# Mutating a minibinder against a MarR family regulator

The target is a MarR family transcriptional regulator from Xanthomonadaceae.

Target sequence: MVAKNKPSDERESSAEAALVDDVDARAVQALIGFRLRMAQVAVFRDFVETLRPLDLRPSHYAALKLIATNPGLRQQRLGETLEIKRPNLVLLVADLKRRGWLERRRSRSDMRSYALHLTAKGSDLVAAADAAHEVHEGRLRRLLGKDLERFCRALDLIRIDLTGGRARRGATGNSSATRAAP

Starting binder: SGLSDAEEDEALERLFYKFMENKDENMPVAKESIRTGDSTALRKRLGITSEKQVRFIHEVYREYENPYQ

In silico complex, binder last:
């Protein structure tokens, strides 16, 4: 088999070729935000591949997981929780129902809404997806090793500060200075 | 219509199953509707009565043209 990316000769190492095609991205790669984005992209792609043998998209997994942990969850609440617009929610639920993973009943308390339950097949699928996800999570934990807890705390700090600080600044914009420490 | 949200959802769901029942024949019709902006053939084929239903079938098409992207 011919290697997919094997160069045929050494011409590509010339200064002319390097200047046209060889981008120095080191300054951008050093940015914290860029590192976070690239790491997220890589982790998400690995997650997608983890679910592919189960014929399961991440959005399907998220929906089934919420139904598994909230039996009888109303369809409208599922859409609100996952921020799915109504037509796409209908498509999602209809597809999961066609695959035999969930069943839907009209709510006794509100005849205009549906309660969602996993079928036995849906529950088995979620269990298999959870197991596959644990392998994926285990790999990330092993990769981070002793830095795992510190890494997770740093991610939480960034998320909480940038979302909580924005909300706090919006609520107190003209009243007082933001404090430096929690 | 004066349908409840649940009744509207059921109508869209029935449309989804109707589309999927003959998916191979319906996919090209939906693709042409998206490409041209003319939904006449799609509406006639599926019994679609509203723009909401057309937009819904366009989303079904996008979901199934490449189910793993």
């Amino acid at each position: 088999m011919v290697a997919k990316n094997k160069p045929s000769d050494e011409r590509e190492s010339s200064a002319e070729a390097a200047l046209v095609d060889d981008v120095d991205a080191r300054a951008v790669q050093a940015l914290i935000g860029f590192r976070l984005r690239m790491a997220q992209v890589a982790v998400f792609r690995d997650f997608v591949e983890t679910l592919r043998p189960l014929d399961l998209r991440p959005s399907h997994y998220a929906a089934l997981k919420l139904i598994a942990t909230n039996p009888g969850l109303r369809q409208q609440r599922l859409g609100e929780t996952l921020e799915i617009k109504r037509p796409n929610l209908v498509l999602l639920v209809a597809d999961l129902k066609r695959r035999g993973w969930l069943e839907r009943r009209r709510s006794r308390s509100d005849m205009r809404s549906y309660a969602l339950h996993l079928t036995a097949k849906g529950s088995d699928l979620v269990a298999a997806a959870d197991a596959a996800h644990e392998v994926h999570e285990g790999r990330l934990r092993r990769l981070l090793g002793k830095d795992l807890e510190r890494f997770c705390r740093a991610l939480d700090l960034i998320r909480i500060d940038l979302t909580g600080g924005r909300a706090r600044r919006g609520a107190t914009g003209n009243s007082s200075a933001t404090r430096a420490a929690p | 219509s004066g349908l409840s949200d649940a009744e509207e959802d059921e109508a869209l769901e029935r449309l989804f199953y109707k589309f999927m029942e003959n998916k191979d024949e319906n996919m090209p019709v939906a693709k042409e509707s998206i490409r041209t902006g003319d939904s006449t053939a799609l509406r006639k084929r599926l019994g679609i009565t509203s723009e909401k239903q057309v937009r819904f079938i366009h989303e079904v098409y996008r979901e199934y043209e490449n189910p793993y992207q």

Every structure and effect on binding described here is a computed estimate, not a measurement.

## E13V

Were the binder to carry E13V, how would it be predicted to fare against the starting design, the initial reference?

Result: Likely far worse. In the binder's first helix, Glu13 rests on the target's Ala94 and forms salt bridges with Lys97 and Arg104. Valine cannot pair with either charge, which may explain why no reliable complex is predicted.

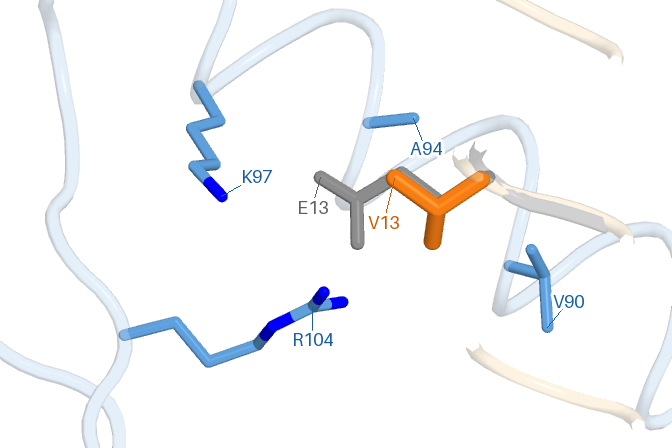
E13V is overlaid on the reference pose near Ala94, Lys97 and Arg104, with the old side chain gray, the new one orange and target residues blue. Here and below, any dashes link polar atoms that lie close in one sampled model; the discussion ignores those that don't recur across predictions.

## D5E/V60F

True or false: D5E/V60F is predicted to weaken binding.

Result: True, it is predicted to bind more weakly. Glu5 keeps the salt bridge and packing of Asp5 with the target's Arg86 but loses a backbone hydrogen bond. In the fourth helix, Phe60 meets the target's Leu91, as valine does. Binder residues Ala6, Tyr17 and Glu63 all lose packing, suggesting that one or both larger side chains disturb the fit.

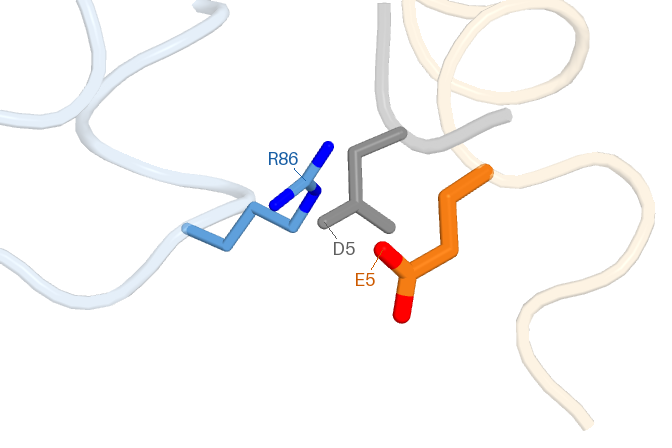
D5E is shown beside the target's Arg86.

## L12I/F16Q/E63Q/P67E

Is predicted binding improved by L12I/F16Q/E63Q/P67E?

Result: It appears not; it worsens sharply, and no dependable pose emerges. In the reference, Leu12 and Phe16 cover the target's Val90, Leu91, Ala94 and Asp95, while Glu63 and Pro67 engage its Arg57. Losing an aromatic ring and a salt bridge could both hurt, but the mutations cannot be judged separately.

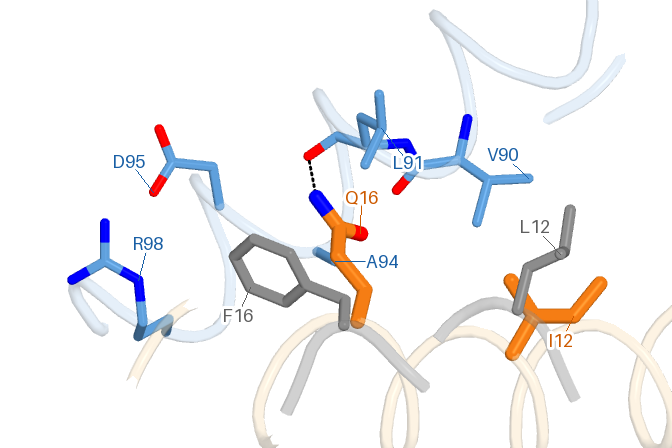
F16Q and L12I are shown near the target's Val90, Leu91, Ala94 and Asp95.

## L12Y/E59P

Does L12Y/E59P weaken or strengthen the modelled association?

Result: It likely weakens it. Leu12 packs against the target's Val90, which Tyr12 only grazes. Pro59, like Glu59, hardly reaches the target's Asn88 and Leu91. Proline may distort the fourth helix, where the binder's Phe56 loses contact with the target's Pro87.

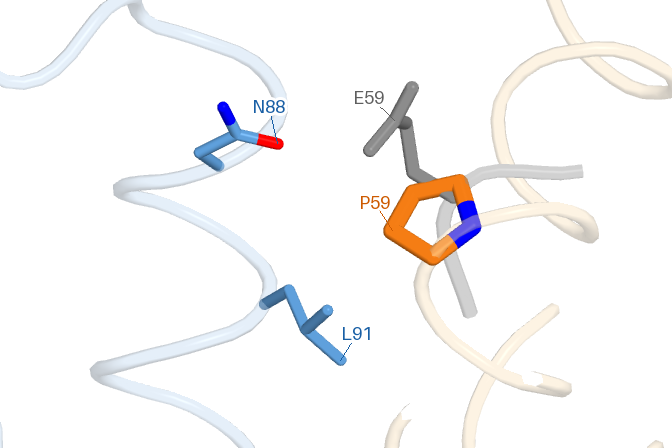
E59P is shown near the target's Asn88 and Leu91.

## D5W/F16W/F56M/Y68H

With D5W/F16W/F56M/Y68H, how would the binder be expected to compare with the reference?

Result: Likely far worse, with no trustworthy pose. Trp5 cannot replace the salt bridge to the target's Arg86. The candidate also alters both phenylalanines lying on the target's Leu91, plus Tyr68, which contacts its Arg52 and Asp55. Any of these could contribute.

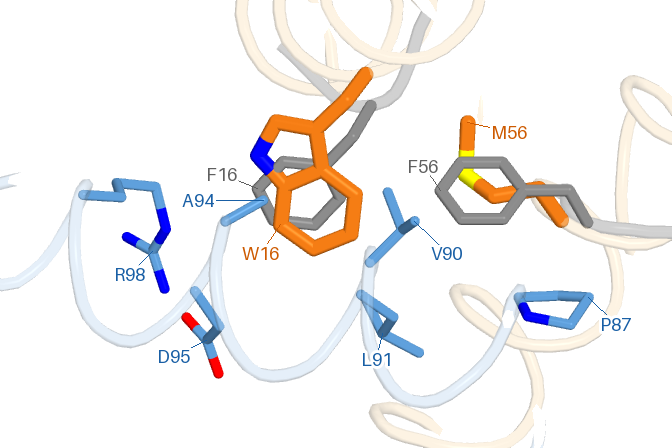
F16W and F56M are overlaid on the reference pose near the target's Pro87, Val90 and Leu91.

## E13V/F16L/F56I/Y68F

True or false: E13V/F16L/F56I/Y68F lowers predicted affinity.

Result: True, it is predicted to fall steeply, and the binder cannot be placed reliably. Two rings on the target's Leu91 become aliphatic, and residue 68 loses its hydroxyl. Since E13V alone is similarly damaging, little can be learned about the other mutations.

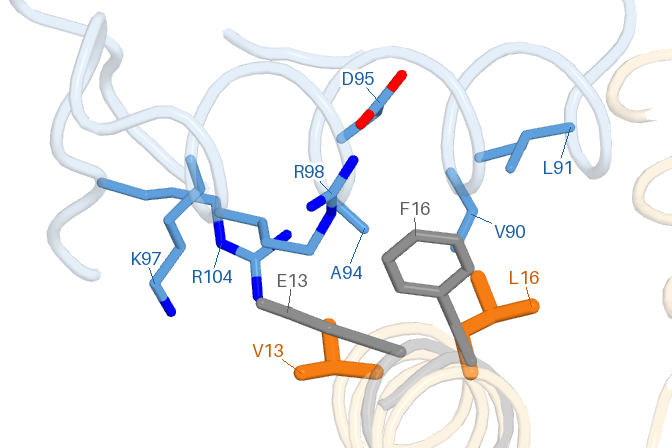
F16L and E13V are overlaid on the reference pose near the target's Leu91, Ala94, Lys97 and Arg104.

## E13D/F16Q

Does the model suggest that E13D/F16Q improves the binder?

Result: It appears not; predicted binding is much worse, without a credible pose. Aspartate keeps the charge of Glu13 but may be too short for the target's Lys97 and Arg104. Glutamine, meanwhile, replaces the ring covering the target's Leu91 and Ala94, so length is not necessarily to blame.

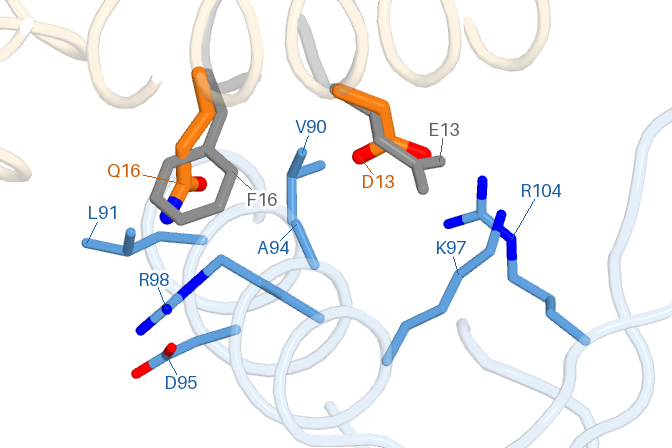
F16Q and E13D are overlaid on the reference pose near the target's Leu91, Ala94, Lys97 and Arg104.

## E13L

Is E13L expected to weaken or strengthen the association?

Result: It likely weakens it greatly, again leaving no reliable pose. Leucine suits a helix better than valine and could plausibly cover the target's Ala94, but offers no charge to Lys97 or Arg104. Hydrophobic packing seems a poor substitute for these salt bridges.

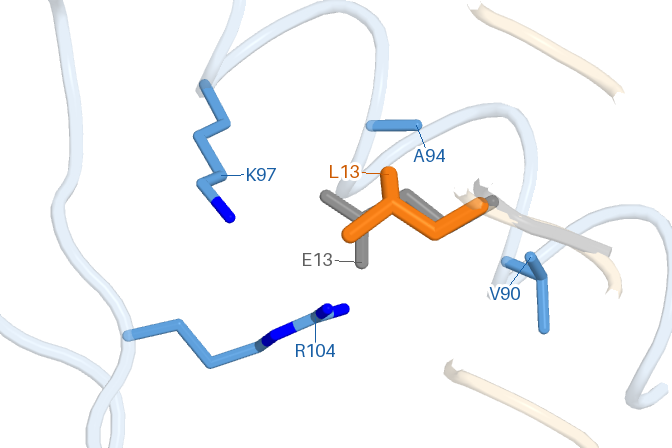
E13L is overlaid on the reference pose near the target's Ala94, Lys97 and Arg104.

## A6E

Were the binder to carry A6E, how would its predicted binding compare?

Result: Likely better than the reference. Ala6, in the first helix, simply packs against Arg112 in a target loop. Glutamate keeps that contact and adds a salt bridge, the probable source of the gain. Elsewhere, the binder's Met20 reaches the target's Arg98, and Glu63 shifts its packing from the target's Leu91 to Arg57. This candidate becomes the reference.

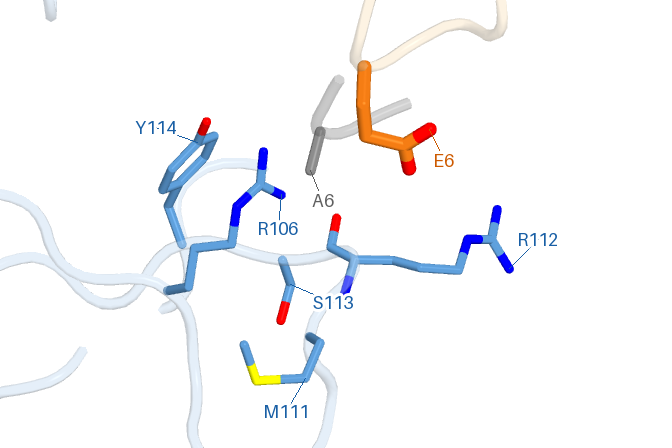
A6E is shown near the target's Arg106, Arg112 and Tyr114.

## E10Q/V60Y/Y64R/Y68W

True or false: E10Q/V60Y/Y64R/Y68W makes for a weaker binder in the model.

Result: True, it is predicted to be far weaker. Gln10 keeps a hydrogen bond to the target's Tyr114 but loses the Arg106 salt bridge, which the binder's Glu6 takes up. Arg64 trades hydrogen bonds with the target's Asp95 and Arg98 for a salt bridge to Asp95, at the likely cost of repulsion from Arg57.

Tyr60 stays on the target's Leu91, but Phe16 loses it. Residue 68 leaves the target's Arg52 and only brushes Phe44 and Val48. No single cause stands out.

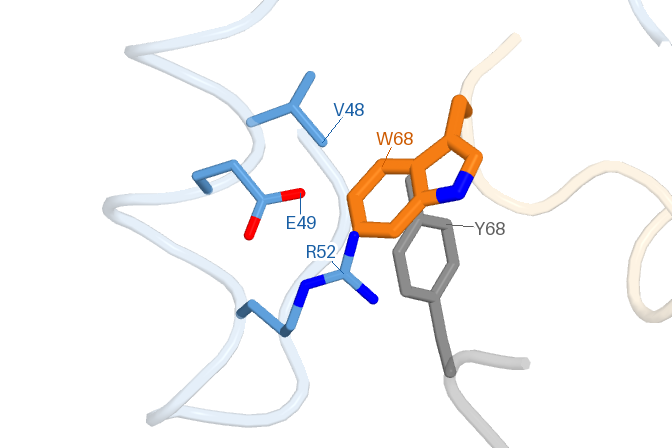
Y68W is shown near the target's Val48, Glu49 and Arg52, with the old binder overlaid on the new pose.

## F56I

Is predicted binding improved by F56I?

Result: It appears not; it stays about level, and the reference stands. Isoleucine packs against the target's Leu91 as phenylalanine does, so a ring seems unnecessary here. The binder's Leu12 gains contact with the target's Val90 and Leu91, while Glu10 loses its hydrogen bond to the target's Tyr114.

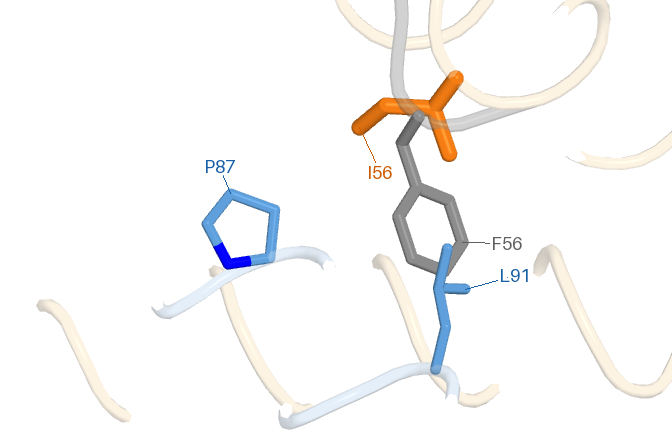
F56I is shown beside the target's Pro87 and Leu91.

## F56Q/E63Y/Y64H/P67W

Does F56Q/E63Y/Y64H/P67W weaken or strengthen the modelled association?

Result: It likely strengthens it. Glu63 forms a salt bridge with the target's Arg57 but sits near the like-charged Asp95. Tyr63 instead hydrogen-bonds to the target's His60 and Asp95 and packs against Leu91, Leu92 and Asp95. Trp67 adds packing on Arg57, where proline has no stable contact.

Gln56 and His64 give up their predecessors' contacts, and Glu13 loses its bridge to the target's Lys97. Tyr63 is a plausible source of the gain, though it is not tested alone. All four mutations enter the reference.

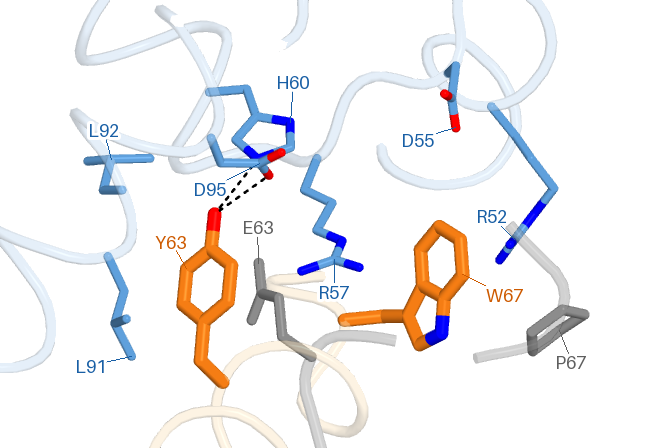
E63Y and P67W are shown near the target's Arg57, His60, Leu91, Leu92 and Asp95.

## E59L/W67P

Were the binder to carry E59L/W67P, how would it be predicted to fare?

Result: Likely better than the reference. Leu59 packs against the target's Pro87 and Leu91, a nonpolar surface that glutamate scarcely reaches. The restored Pro67 largely gives up the packing on the target's Arg57, yet Tyr68 gains the target's Val48 and Gln69 forms a backbone hydrogen bond with its Ser59.

Glu13 regains the target's Lys97, while Glu6 loses Arg106. Added hydrophobic contact, a repositioned tail or both could explain the gain. Both mutations are carried forward.

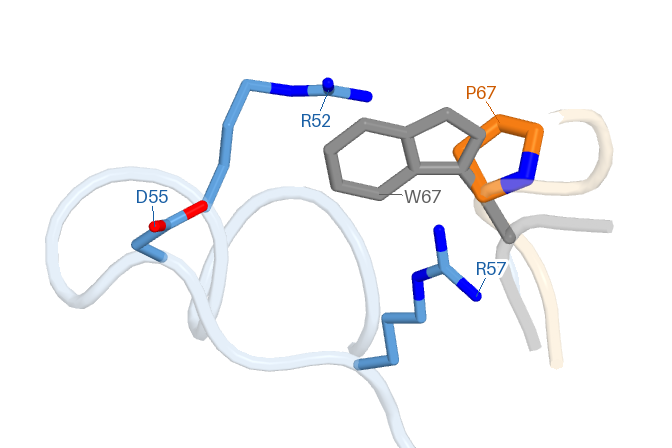
W67P is shown near the target's Arg52, Asp55 and Arg57.

## E10W/V60L

True or false: E10W/V60L is expected to weaken binding.

Result: True, predicted binding is weaker. Trp10 lies against the target's Arg106 but cannot form the salt bridge that glutamate makes. Leu60 keeps contact with the target's Leu91, while Tyr17 loses its hydrogen bond to the backbone of the target's Ala94. The lost charge is a reasonable suspect, although position 60 changes too.

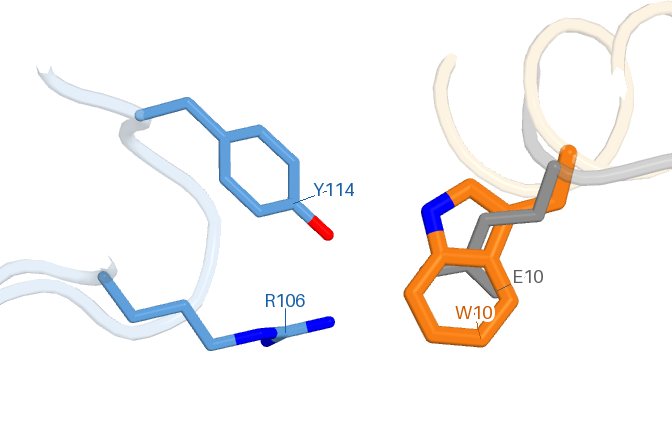
E10W is shown beside the target's Arg106 and Tyr114.

## Y17M/L59F/V60I/Q69M

Does Y17M/L59F/V60I/Q69M improve the binder in the model?

Result: It appears not; predicted binding barely shifts, and the reference is kept. Met17 preserves packing on the target's Ala94 and Arg98 without tyrosine's hydrogen bond. Phe59 adds the target's Asn88 to Pro87 and Leu91, and Ile60 stays on Leu91. Met69 keeps the backbone bond to the target's Ser59. With most contacts preserved, these positions seem to tolerate such nonpolar replacements.

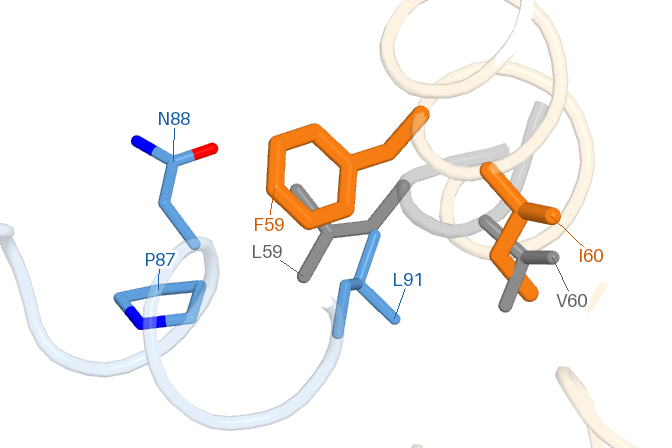
L59F and V60I are shown near the target's Pro87, Asn88 and Leu91.

## E13W/H64D

Is E13W/H64D predicted to weaken or strengthen the association?

Result: It likely weakens it severely, and no convincing pose remains. Tryptophan removes the charge that pairs with the target's Lys97 and Arg104, echoing the other uncharged replacements of Glu13. His64 has a backbone hydrogen bond to the target's Arg57 in the reference, and the effect of aspartate there cannot be separated out.

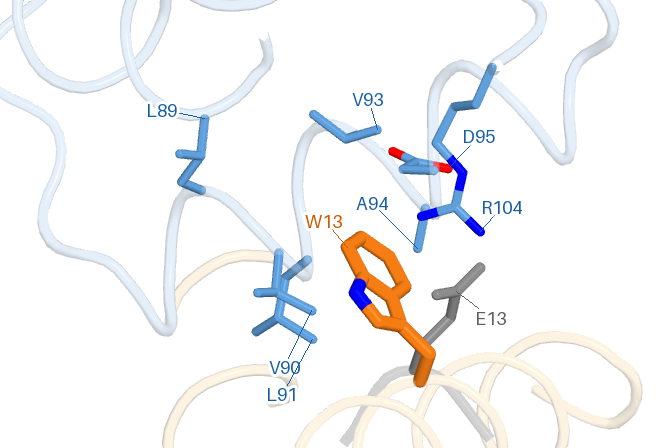
E13W is overlaid on the reference pose near the target's Val90, Ala94 and Arg104.

## M20V/H64F

With M20V/H64F, how would the binder be expected to fare?

Result: Likely on par with the reference, which stays. Val20 packs against the target's Arg98 as methionine does, and Phe64 keeps the backbone hydrogen bond to its Arg57. Glu13 loses the target's Lys97 and Tyr17 loses Arg98, apparently at little net cost.

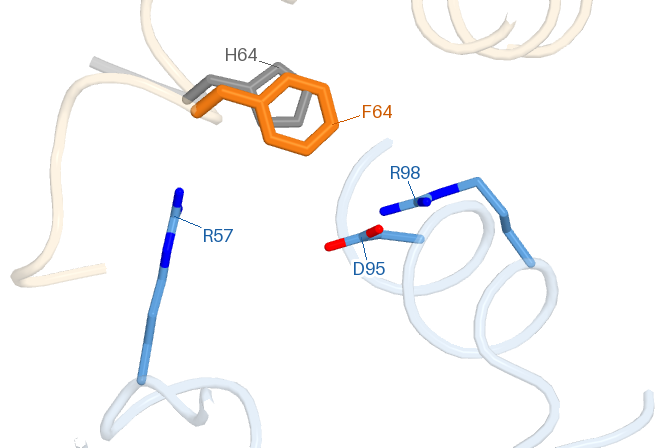
H64F is shown near the target's Arg57, Asp95 and Arg98.

## The final design and what the target favors

The best design carries A6E/F56Q/E59L/E63Y/Y64H. It is predicted to bind far better than the starting design, and its interface is modelled with confidence.

Final binder: SGLSDEEEDEALERLFYKFMENKDENMPVAKESIRTGDSTALRKRLGITSEKQVRQIHLVYRYHENPYQ

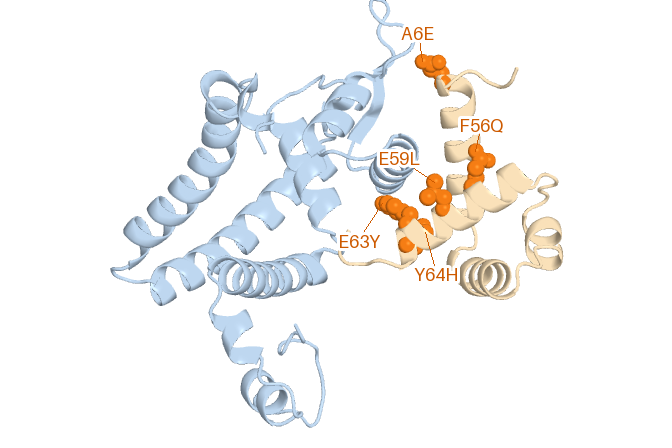
The final complex is shown with the target pale blue, the binder pale orange and the side chains that differ from the start as orange spheres.

The predictions favor acidic residues along the binder's first helix. Asp5 and Asp9 pair with the target's Arg86, Glu10 with Arg106, and Glu13 with Lys97 and Arg104. Glu13 looks especially important, although its Lys97 bridge can lapse without evident harm. Glu6 is the only mutation predicted to help on its own, though in the final model it packs against the target's Arg112 without a salt bridge.

Around the target's Pro87, Val90, Leu91 and Ala94, the predictions favor nonpolar side chains: Leu12, Phe16, leucine or phenylalanine at 59, and valine or isoleucine at 60. Tyr63 suits the mixed surface formed by the target's His60, Leu91, Leu92 and Asp95. The binder's C-terminal end adds backbone hydrogen bonds to the target's Arg57 and Ser59, while Tyr68 covers its Phe44 and Val48. Binder positions 17, 20, 56, 64 and 69 allow some variation.

Above all, the predictions argue against replacing Glu13. Replacing Phe16, removing the charge at 5 or 10, or putting proline at 59, an aromatic ring at 60 or a charge at 64 also accompanies poorer predicted binding, but only ever in combination with other mutations.